Nanobody mutations against ATP synthase subunit delta

The target was ATP synthase subunit delta from Blattabacterium: MFSNNQKIVKHYARVFFEYSIMNNNDSFYYKVKKISSLLKTDFNKILSTSLLSYKKKIIIFKKILYPFDVSLFQFVKLLILRKRESLLKEIFLEYQKIYKEEKKGIVTCIIVSAFPLSIDMQKIIAHKIKIYPKYQKKKFHIINKIDKSIIGGFLFCIGSEKWNFSVKEQLDSIQKIFKNS

The starting nanobody, numbered sequentially along its chain: QVQLVESGGSLVQPGGSLRLSCAASGRTSSLLRMGWFRQAPGKEREFVAAINLSSGSTNYADSAKGRFTLSRDNTKNTVYLQMNSLKPDDTAVYYCAALELRLDGPNDKAKIYWGQGTQVTVSS

Computed backbone of the complex, before any changes:
């Protein structure tokens, strides 16, 4: 379940991705990565403060971003006008995820389980998701996270999509894969 | 709703020149950028060049710099790609693309429109 802020972040990350598609060479992606690392610092504090008017925030970020990349500045200005500027770091991180998926064909899969899963089991689980056409030609970057509160299965997550699998359903699915391979 | 019509693709000799055009029609007032992508057989679609319709600022892929020039007409609804010093590696289907940005307050949206493509073949 995503928070309201996470829904807003995903929305503006998609807007930014489409907005930047004709700037979408590797150099533009690299520029966004650089700005994302700088947002860990005082820049994010400036965006998050209620002590500065939106006009002052725009002036400050014009001095920083306009010489670096006009398109980046214009997007930050839009967020300030929409009162969403405090989410900029999260929006740029989500943009990078979208870029990797759309341009490099790499999808991050999170498997949440009570106990560590073997690498072979992780691959079997991720391969099963390729029955969906959306993921059929994708490369997967698999992360196994441990949550001991999970009883009787695992949670498989790609982006906002989640699948919850019972232990019995897991075993049945694995047996079918071995018999068919 | 925006429609893009490309023209100008043909067969040319290496070293030759070709001019592609793309006309946008429909609701064009919200278009921010227009440009060109290309796709060779068995390869992914790649960026070639784009122009900001407001500022006139252009951006080129490394493979296009110095050989290709993107321009627009006075109405900003048509863009031209002048391709010089063509190489066999430039053989591809060239797609016009247009970026629409709608700023409707609470529901900002961005959308890319694509043309049907025009074939450019550079053969020795």
């Amino acid at each position: 379940m995503f928070s309201n802020n996470q829904k807003i972040v995903k929305h503006y990350a998609r807007v930014f991705f489409e907005y930047s598609i004709m700037n979408n060479n590797d150099s533009f992606y690299y520029k966004v990565k650089k700005i994302s690392s700088l947002l860990k610092t005082d820049f994010n504090k400036i965006l998050s403060t209620s002590l500065l008017s939106y006009k002052k925030k725009i002036i400050i970020f014009k001095k920083i971003l306009y010489p670096f990349d006009v398109s980046l500045f214009q997007f930050v200005k839009l967020l300030i006008l929409r009162k969403r500027e405090s989410l900029l770091k999260e929006i740029f991180l989500e943009y990078q995820k979208i870029y990797k998926e759309e341009k490099k064909g790499i999808v991050t899969c999170i498997i949440v389980s009570a106990f560590p899963l073997s690498i072979d089991m992780q691959k079997i689980i991720a391969h099963k998701i390729k029955i969906y056409p959306k993921y059929q030609k994708k490369k997967f970057h698999i992360i196994n996270k441990i949550d001991k509160s999970i009883i009787g299965g695992f949670l498989f997550c790609i982006g906002s999509e989640k699948w919850n699998f019972s232990v019995k359903e897991q075993l049945d699915s694995i047996q079918k894969i071995f018999k068919n391979s | 709703q925006v429609q893009l019509v490309e023209s100008g693709g043909s067969l040319v000799q290496p070293g030759g020149s070709l001019r592609l055009s793309c006309a946008a029609s429909g609701r064009t007032s919200s278009l921010l950028r227009m440009g060109w992508f290309r796709q060779a057989p068995g390869k992914e679609r790649e960026f070639v060049a784009a122009i900001n319709l407001s500022s006139g600022s252009t951006n080129y892929a490394d493979s296009a710099k110095g050989r290709f020039t993107l321009s627009r007409d006075n109405t900003k609804n048509t863009v031209y790609l002048q391709m010089n010093s063509l190489k066999p590696d430039d053989t591809a289907v060239y797609y016009c693309a247009a970026l629409e940005l709608r700023l409707d307050g609470p529901n900002d949206k961005a959308k890319i429109y694509w043309g049907q493509g025009t074939q450019v073949t550079v053969s020795s």

All structures and effects on binding described here came from prediction, and none was measured in a laboratory.

1. R33G+L101V changed the binder's Arg33 in CDR1, which lay against target Met22 and hydrogen-bonded to Ser71, and its Leu101 in CDR3, which rested on target Tyr19. The mutant showed a large loss in predicted affinity relative to the starting design, which remained the running best. No reliable complex emerged, perhaps because shortening both side chains removed too much contact surface.

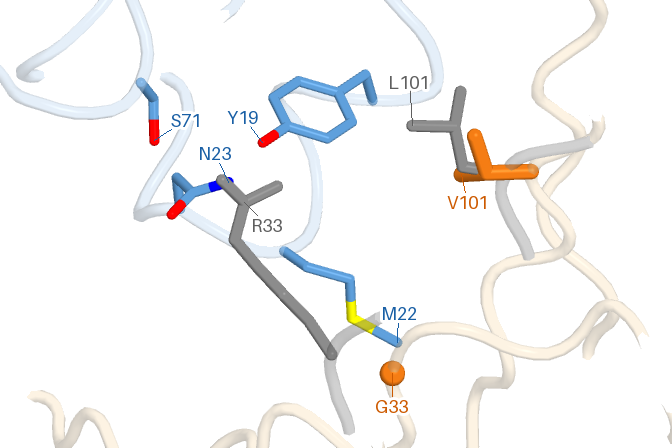
R33G+L101V with target Tyr19, Met22, Asn23 and Ser71; old side chains are gray, new ones orange and target residues blue. These views use one predicted model apiece and draw its polar contacts as dashes; the text counts only contacts that most of the models share.

2. A97M+I112K altered two CDR3 residues: Ala97 grazed target Met22, and Ile112 lay against target Ile21. The result was a looser predicted binder than the running best. Met97 reached Met22, Lys112 kept Ile21 and added a salt bridge to target Glu18, and binder Ser54 gained a hydrogen bond to target Gln74. Binder Gly105 lost its backbone hydrogen bond to target Arg82, but the contacts alone did not explain the decline.

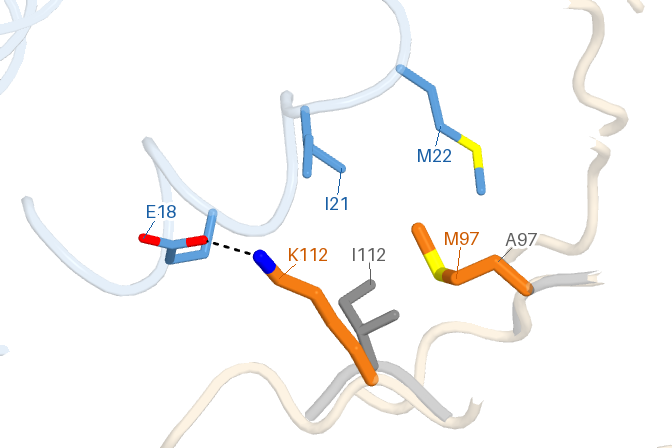
A97M+I112K with target Glu18, Ile21 and Met22, the old binder laid onto the new pose.

3. M34F+N107T replaced Met34 in CDR1, which only brushed target Met22, and Asn107 in CDR3, which had no consistent partner. For predicted binding, the pair was strongly detrimental, and the binder could not be placed with confidence. Position 34 usually faces a nanobody's core, so a rigid ring there may have disturbed the support for CDR1.

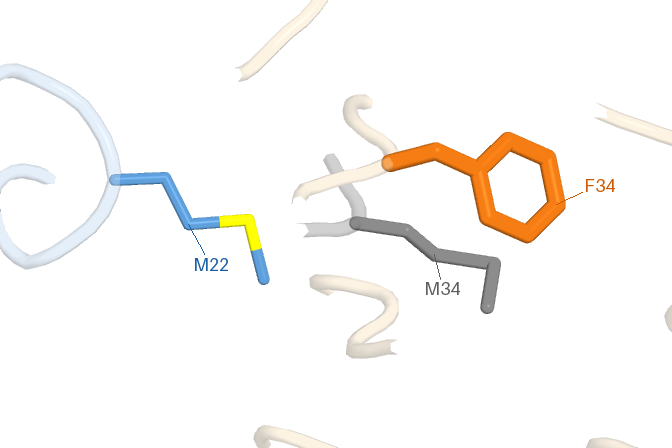
M34F with target Met22.

4. R33F+P106E exchanged Arg33, the partner of target Met22 and Ser71, and Pro106, a CDR3 residue with no regular contact. Carrying these mutations, the binder was predicted to attach far more firmly, and it became the running best. Phe33 packed against target Tyr19, Met22, Asn23 and Ser71, while Glu106 only skimmed target Tyr12 and Arg84. In the binder's CDR2, Asn52 gained hydrogen bonds to target Ser71 and Gln74, and Ser54 to Gln74, although binder Phe47 left Met22 and Leu103 drew back from target Leu78. An uncharged ring plausibly suited the largely nonpolar Tyr19–Met22 surface better than arginine, but neither mutation was tested alone.

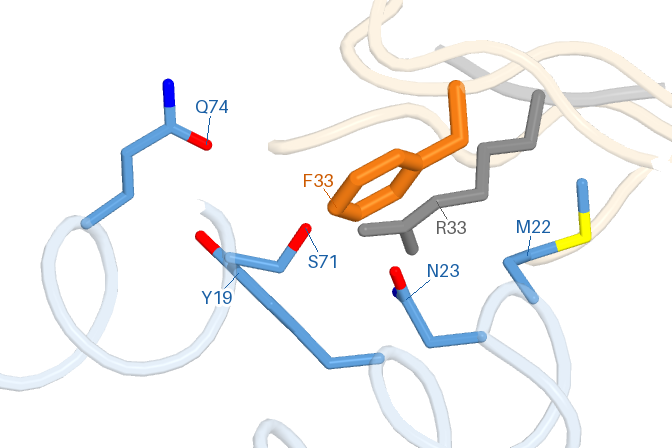
R33F with target Tyr19, Met22, Asn23, Ser71 and Gln74.

5. L32F+F33T changed Leu32 in CDR1, which lay on target Tyr19, and the newly installed Phe33. This mutant was predicted to bind less strongly than the running best. Phe32 still met Tyr19, but Thr33 kept only Met22 of its four target partners. Binder Leu103 and Asp108 gained some packing, while the hydrogen bonds from Asn52 to target Ser71, Ser54 to Gln74 and Gly105 to Arg82 disappeared. Threonine was probably too small to cover the patch.

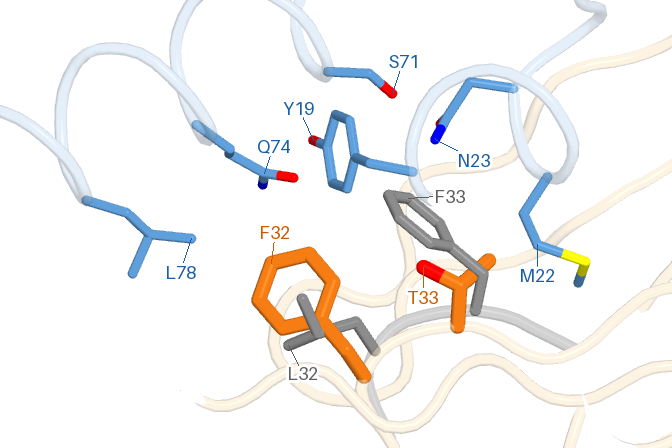
L32F+F33T with target Tyr19, Met22, Asn23, Ser71, Gln74 and Leu78.

6. A98P+I112L involved CDR3's Ala98, at the edge of target Met22, and Ile112, which now touched target Glu18, Ile21 and Met22. Predicted affinity fell sharply relative to the running best, and no dependable pose was found. Proline may have distorted the strand entering CDR3, though leucine's different branching could also have mattered.

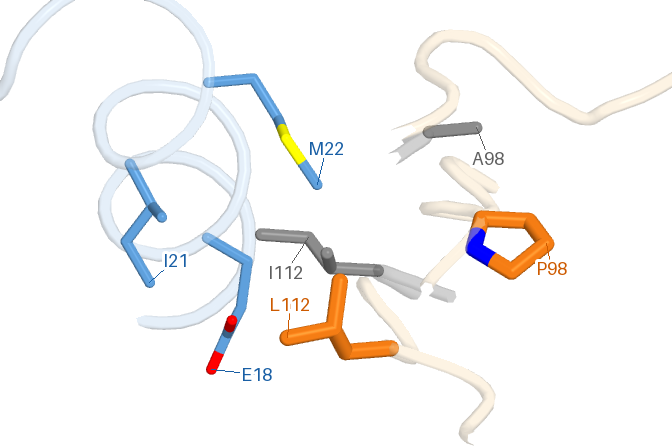
A98P+I112L with target Glu18, Ile21 and Met22.

7. F33Y+D104Y added a hydroxyl to the ring lying across target Tyr19, Met22, Asn23 and Ser71, and replaced CDR3's Asp104, which grazed target Arg82. The result was a much looser predicted binder, with no settled position on the target. The hydroxyl may have lacked room, or losing an acid near Arg82 may have been costly.

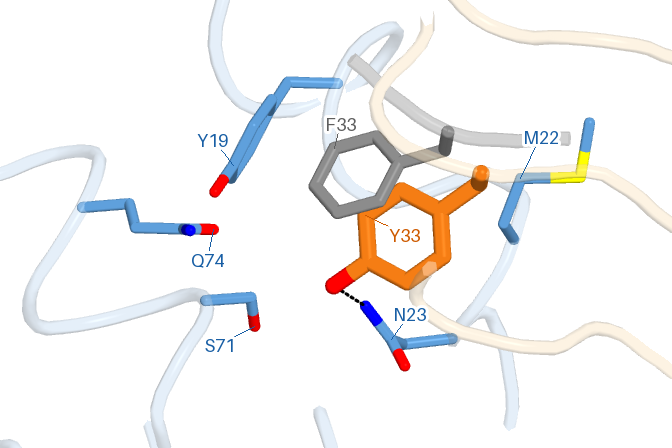
F33Y with target Tyr19, Met22, Asn23, Ser71 and Gln74.

8. G105S+N107D altered two CDR3 hydrogen-bonding residues: Gly105 bound target Arg82 through its backbone, and Asn107 now bound target His11. The pair was highly detrimental to predicted binding. Both new residues merely brushed those partners. Binder Phe33 also lost target Ser71, and Leu99 and Ile112 lost Met22, although Phe47 regained it. The loop may have needed glycine's flexibility, asparagine's amide, or both.

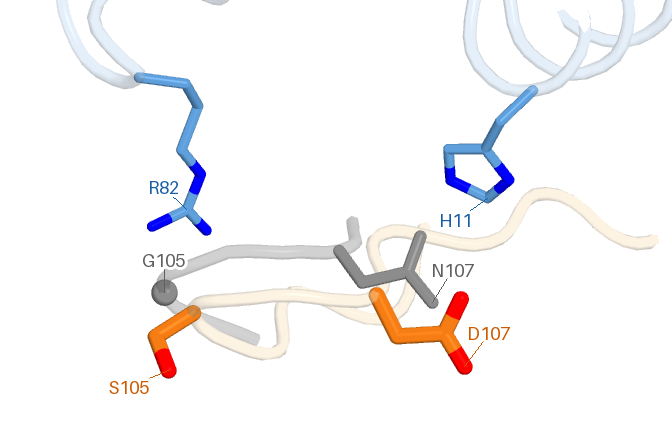
G105S+N107D with target His11 and Arg82.

9. F33Q+L103F removed the ring over target Tyr19 and Met22 and introduced one at CDR3's Leu103, which lightly touched target Leu78 and Arg82. The mutant was expected to attach far less firmly. Phe103 packed against target Tyr12, Leu78 and Arg82, but Gln33 held only Met22. The binder also lost contacts from Phe37 to target Ile21, Phe47 to Asn24 and Asn52 to Ser71. Extra CDR3 packing apparently could not compensate for these losses.

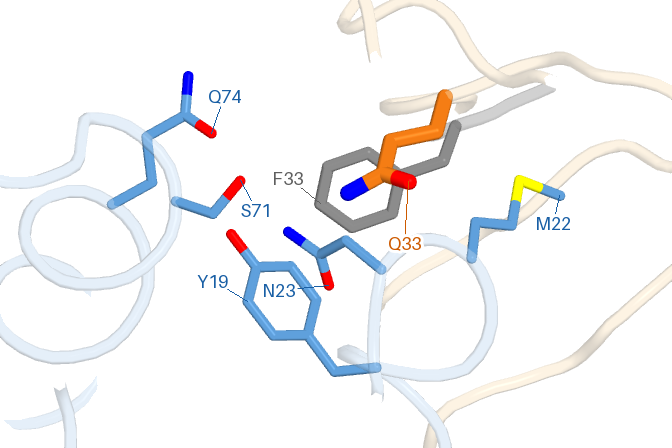
F33Q with target Tyr19, Met22, Asn23, Ser71 and Gln74.

10. L32V+L99W changed two binder leucines on target Tyr19; Leu99, in CDR3, also touched target Glu18 and Met22. In the prediction, this mutant bound much less strongly and had no trustworthy pose. Tryptophan may have crowded the helix, while valine may have fallen short of Tyr19.

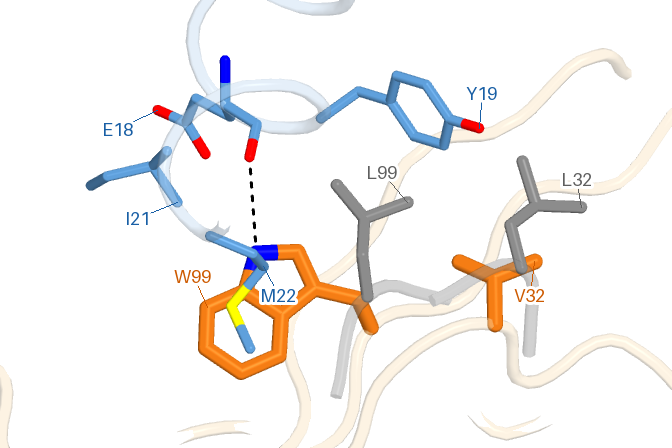
L32V+L99W with target Glu18, Tyr19, Ile21 and Met22.

11. S55A+L103E replaced Ser55 in CDR2, which skimmed target Tyr66 and Val70, and Leu103, at the margin of target Leu78 and Arg82. The mutant showed a gain in predicted affinity and became the running best. Ala55 packed against Val70, a natural partner for a methyl group. Glu103 only grazed Arg82, without a salt bridge, though its charge may have suited that basic neighborhood. Binder Asp108 gained a backbone hydrogen bond to target Tyr12 and contact with Leu78, while Leu99 lost Met22 and Gly105 its bond to Arg82. Either mutation could have driven the gain.

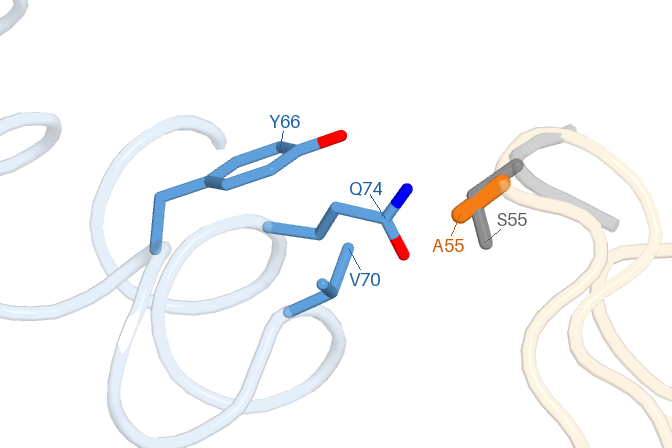
S55A with target Tyr66, Val70 and Gln74.

12. F33K+L99P changed Phe33, still spanning its four target partners, and Leu99, which lay on target Glu18 and Tyr19. The result was a far looser predicted binder, and its pose moved. Lys33 touched only target Asn23, forming a hydrogen bond, and Pro99 met Tyr19 and Met22. Binder Asn52 lost both hydrogen bonds, and Phe47 left target Asn24. A charged side chain probably covered the nonpolar patch poorly, and proline may have reshaped CDR3.

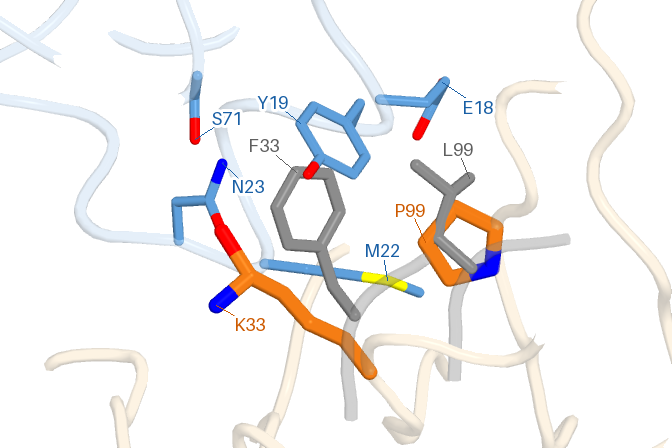
F33K+L99P with target Glu18, Tyr19, Met22, Asn23 and Ser71.

13. N52D+E103L put an acid in place of Asn52, which hydrogen-bonded to target Ser71 and Gln74, and restored leucine beside target Arg82. The combination was severely detrimental to predicted binding, leaving no credible complex. Because Leu103 had been tolerated earlier, Asp52 was the likelier cause: aspartate adds a charge and cannot donate hydrogen bonds as an amide does.

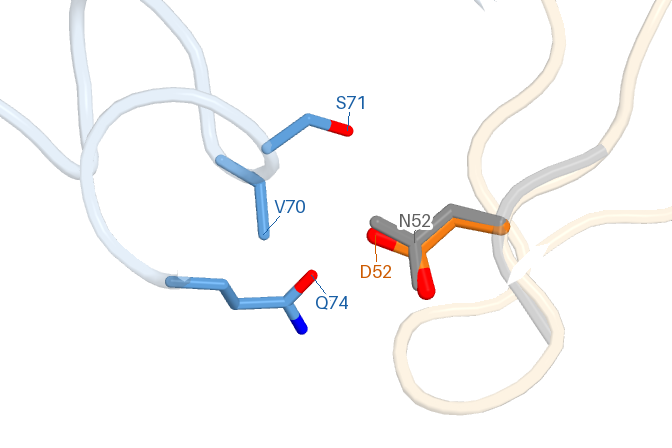
N52D with target Val70, Ser71 and Gln74, the mutant laid onto the earlier design's pose.

14. A50F+N107D changed Ala50 in CDR2, which sat against target Met22, and Asn107, now resting on target His11. Carrying both, the binder was predicted to attach much less firmly, and its placement was uncertain. Phenylalanine may have filled the space Met22 needed, although Asp107 had also accompanied the loss in mutant 8.

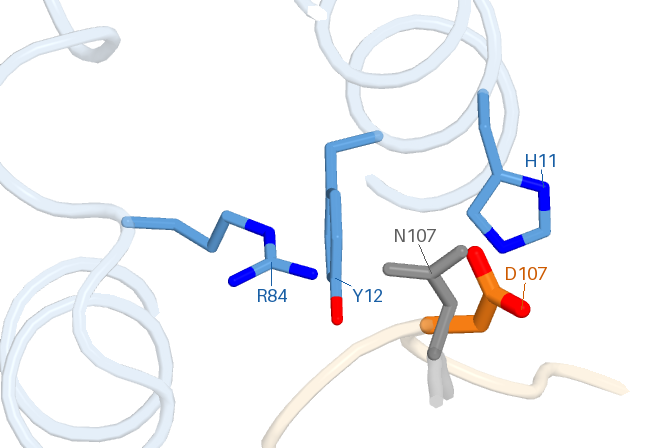
N107D with target His11, Tyr12 and Arg84, the mutant laid onto the earlier design's pose.

15. M34W+A98W placed tryptophans at two binder positions that had only slight contact with target Met22. The mutant was modelled as binding far less strongly, without a convincing pose. Two large rings at the bases of CDR1 and CDR3 probably strained the binder's own packing.

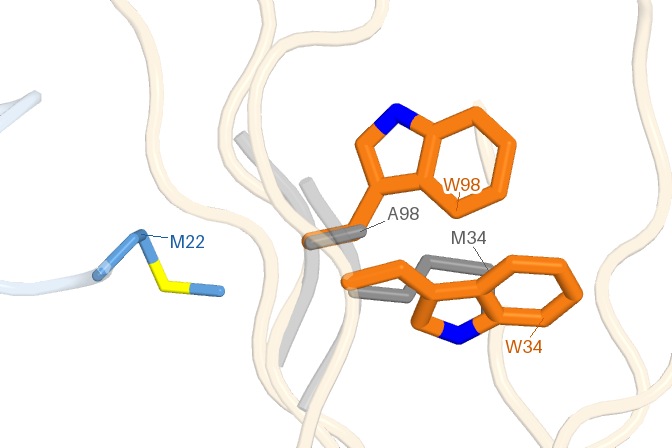
M34W+A98W with target Met22, the mutant laid onto the earlier design's pose.

16. L101D+A110V altered CDR3's Leu101, which spanned target Tyr19 and Leu78, and Ala110, which lay against target Val15 and Glu18. Predicted affinity dropped steeply, and no reliable arrangement was found. Aspartate would have put a charge against hydrophobic side chains, and valine may have been too bulky for alanine's place.

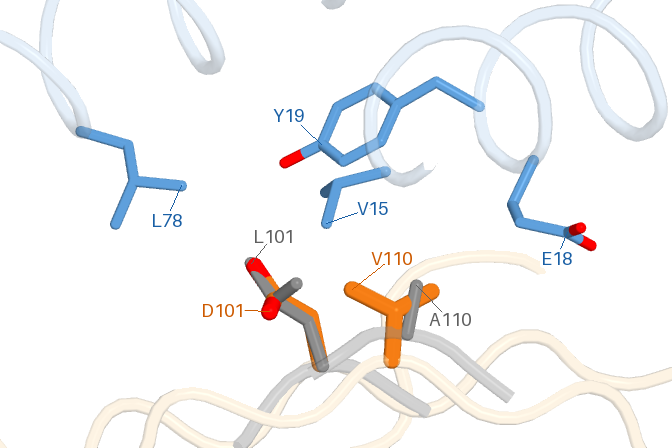
L101D+A110V with target Val15, Glu18, Tyr19 and Leu78, the mutant laid onto the earlier design's pose.

17. L99I+N107H changed Leu99, on target Glu18 and Tyr19, and Asn107, on target His11. The result was a much looser predicted binder that could not be confidently positioned. The earlier contacts offered no clear explanation, though every replacement at either position had come with a large loss.

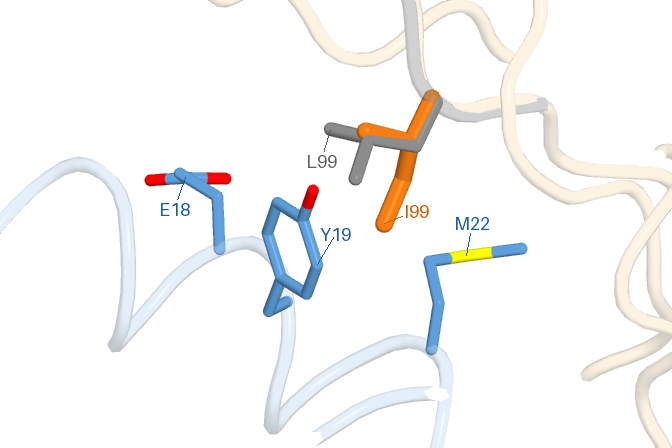
L99I with target Glu18, Tyr19 and Met22, the mutant laid onto the earlier design's pose.

The best design overall was mutant 11, carrying R33F+S55A+L103E+P106E. It had a confidently modelled interface and was predicted to bind far better than the starting nanobody.

Its sequence: QVQLVESGGSLVQPGGSLRLSCAASGRTSSLLFMGWFRQAPGKEREFVAAINLSAGSTNYADSAKGRFTLSRDNTKNTVYLQMNSLKPDDTAVYYCAALELREDGENDKAKIYWGQGTQVTVSS

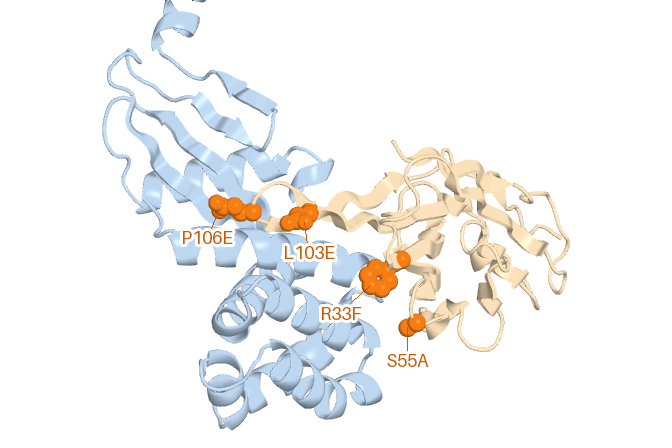
The whole final complex, with the target pale blue, the binder pale orange and the side chains that differ from the start as orange spheres.

The predictions favored a close-fitting nonpolar cover for the target helix bearing Val15, Tyr19, Ile21 and Met22. On the binder, that meant phenylalanine at 33, leucines at 32, 99 and 101, isoleucine at 112 and small alanines at 50, 97 and 110, with framework Phe37 against target Ile21 and Met22. Target Ser71 and Gln74 were best served by the neutral hydrogen-bonding side chains of binder Asn52 and Ser54, and target Val70 by Ala55. At the other end, binder Asp108, never mutated, hydrogen-bonded to target His11 and Tyr12 and formed a salt bridge with Arg82, with Gly105 and Asn107 retained nearby and glutamates accepted at 103 and 106.

Because mutations always came in pairs, the cautions were inferences. The predictions argued against replacing binder Phe33, Leu99 or Asn107, adding bulk at 34, 50 or 98, putting proline at the start of CDR3, or placing an acid at 52, 101 or 107. A new salt bridge or extra packing did not by itself improve predicted binding.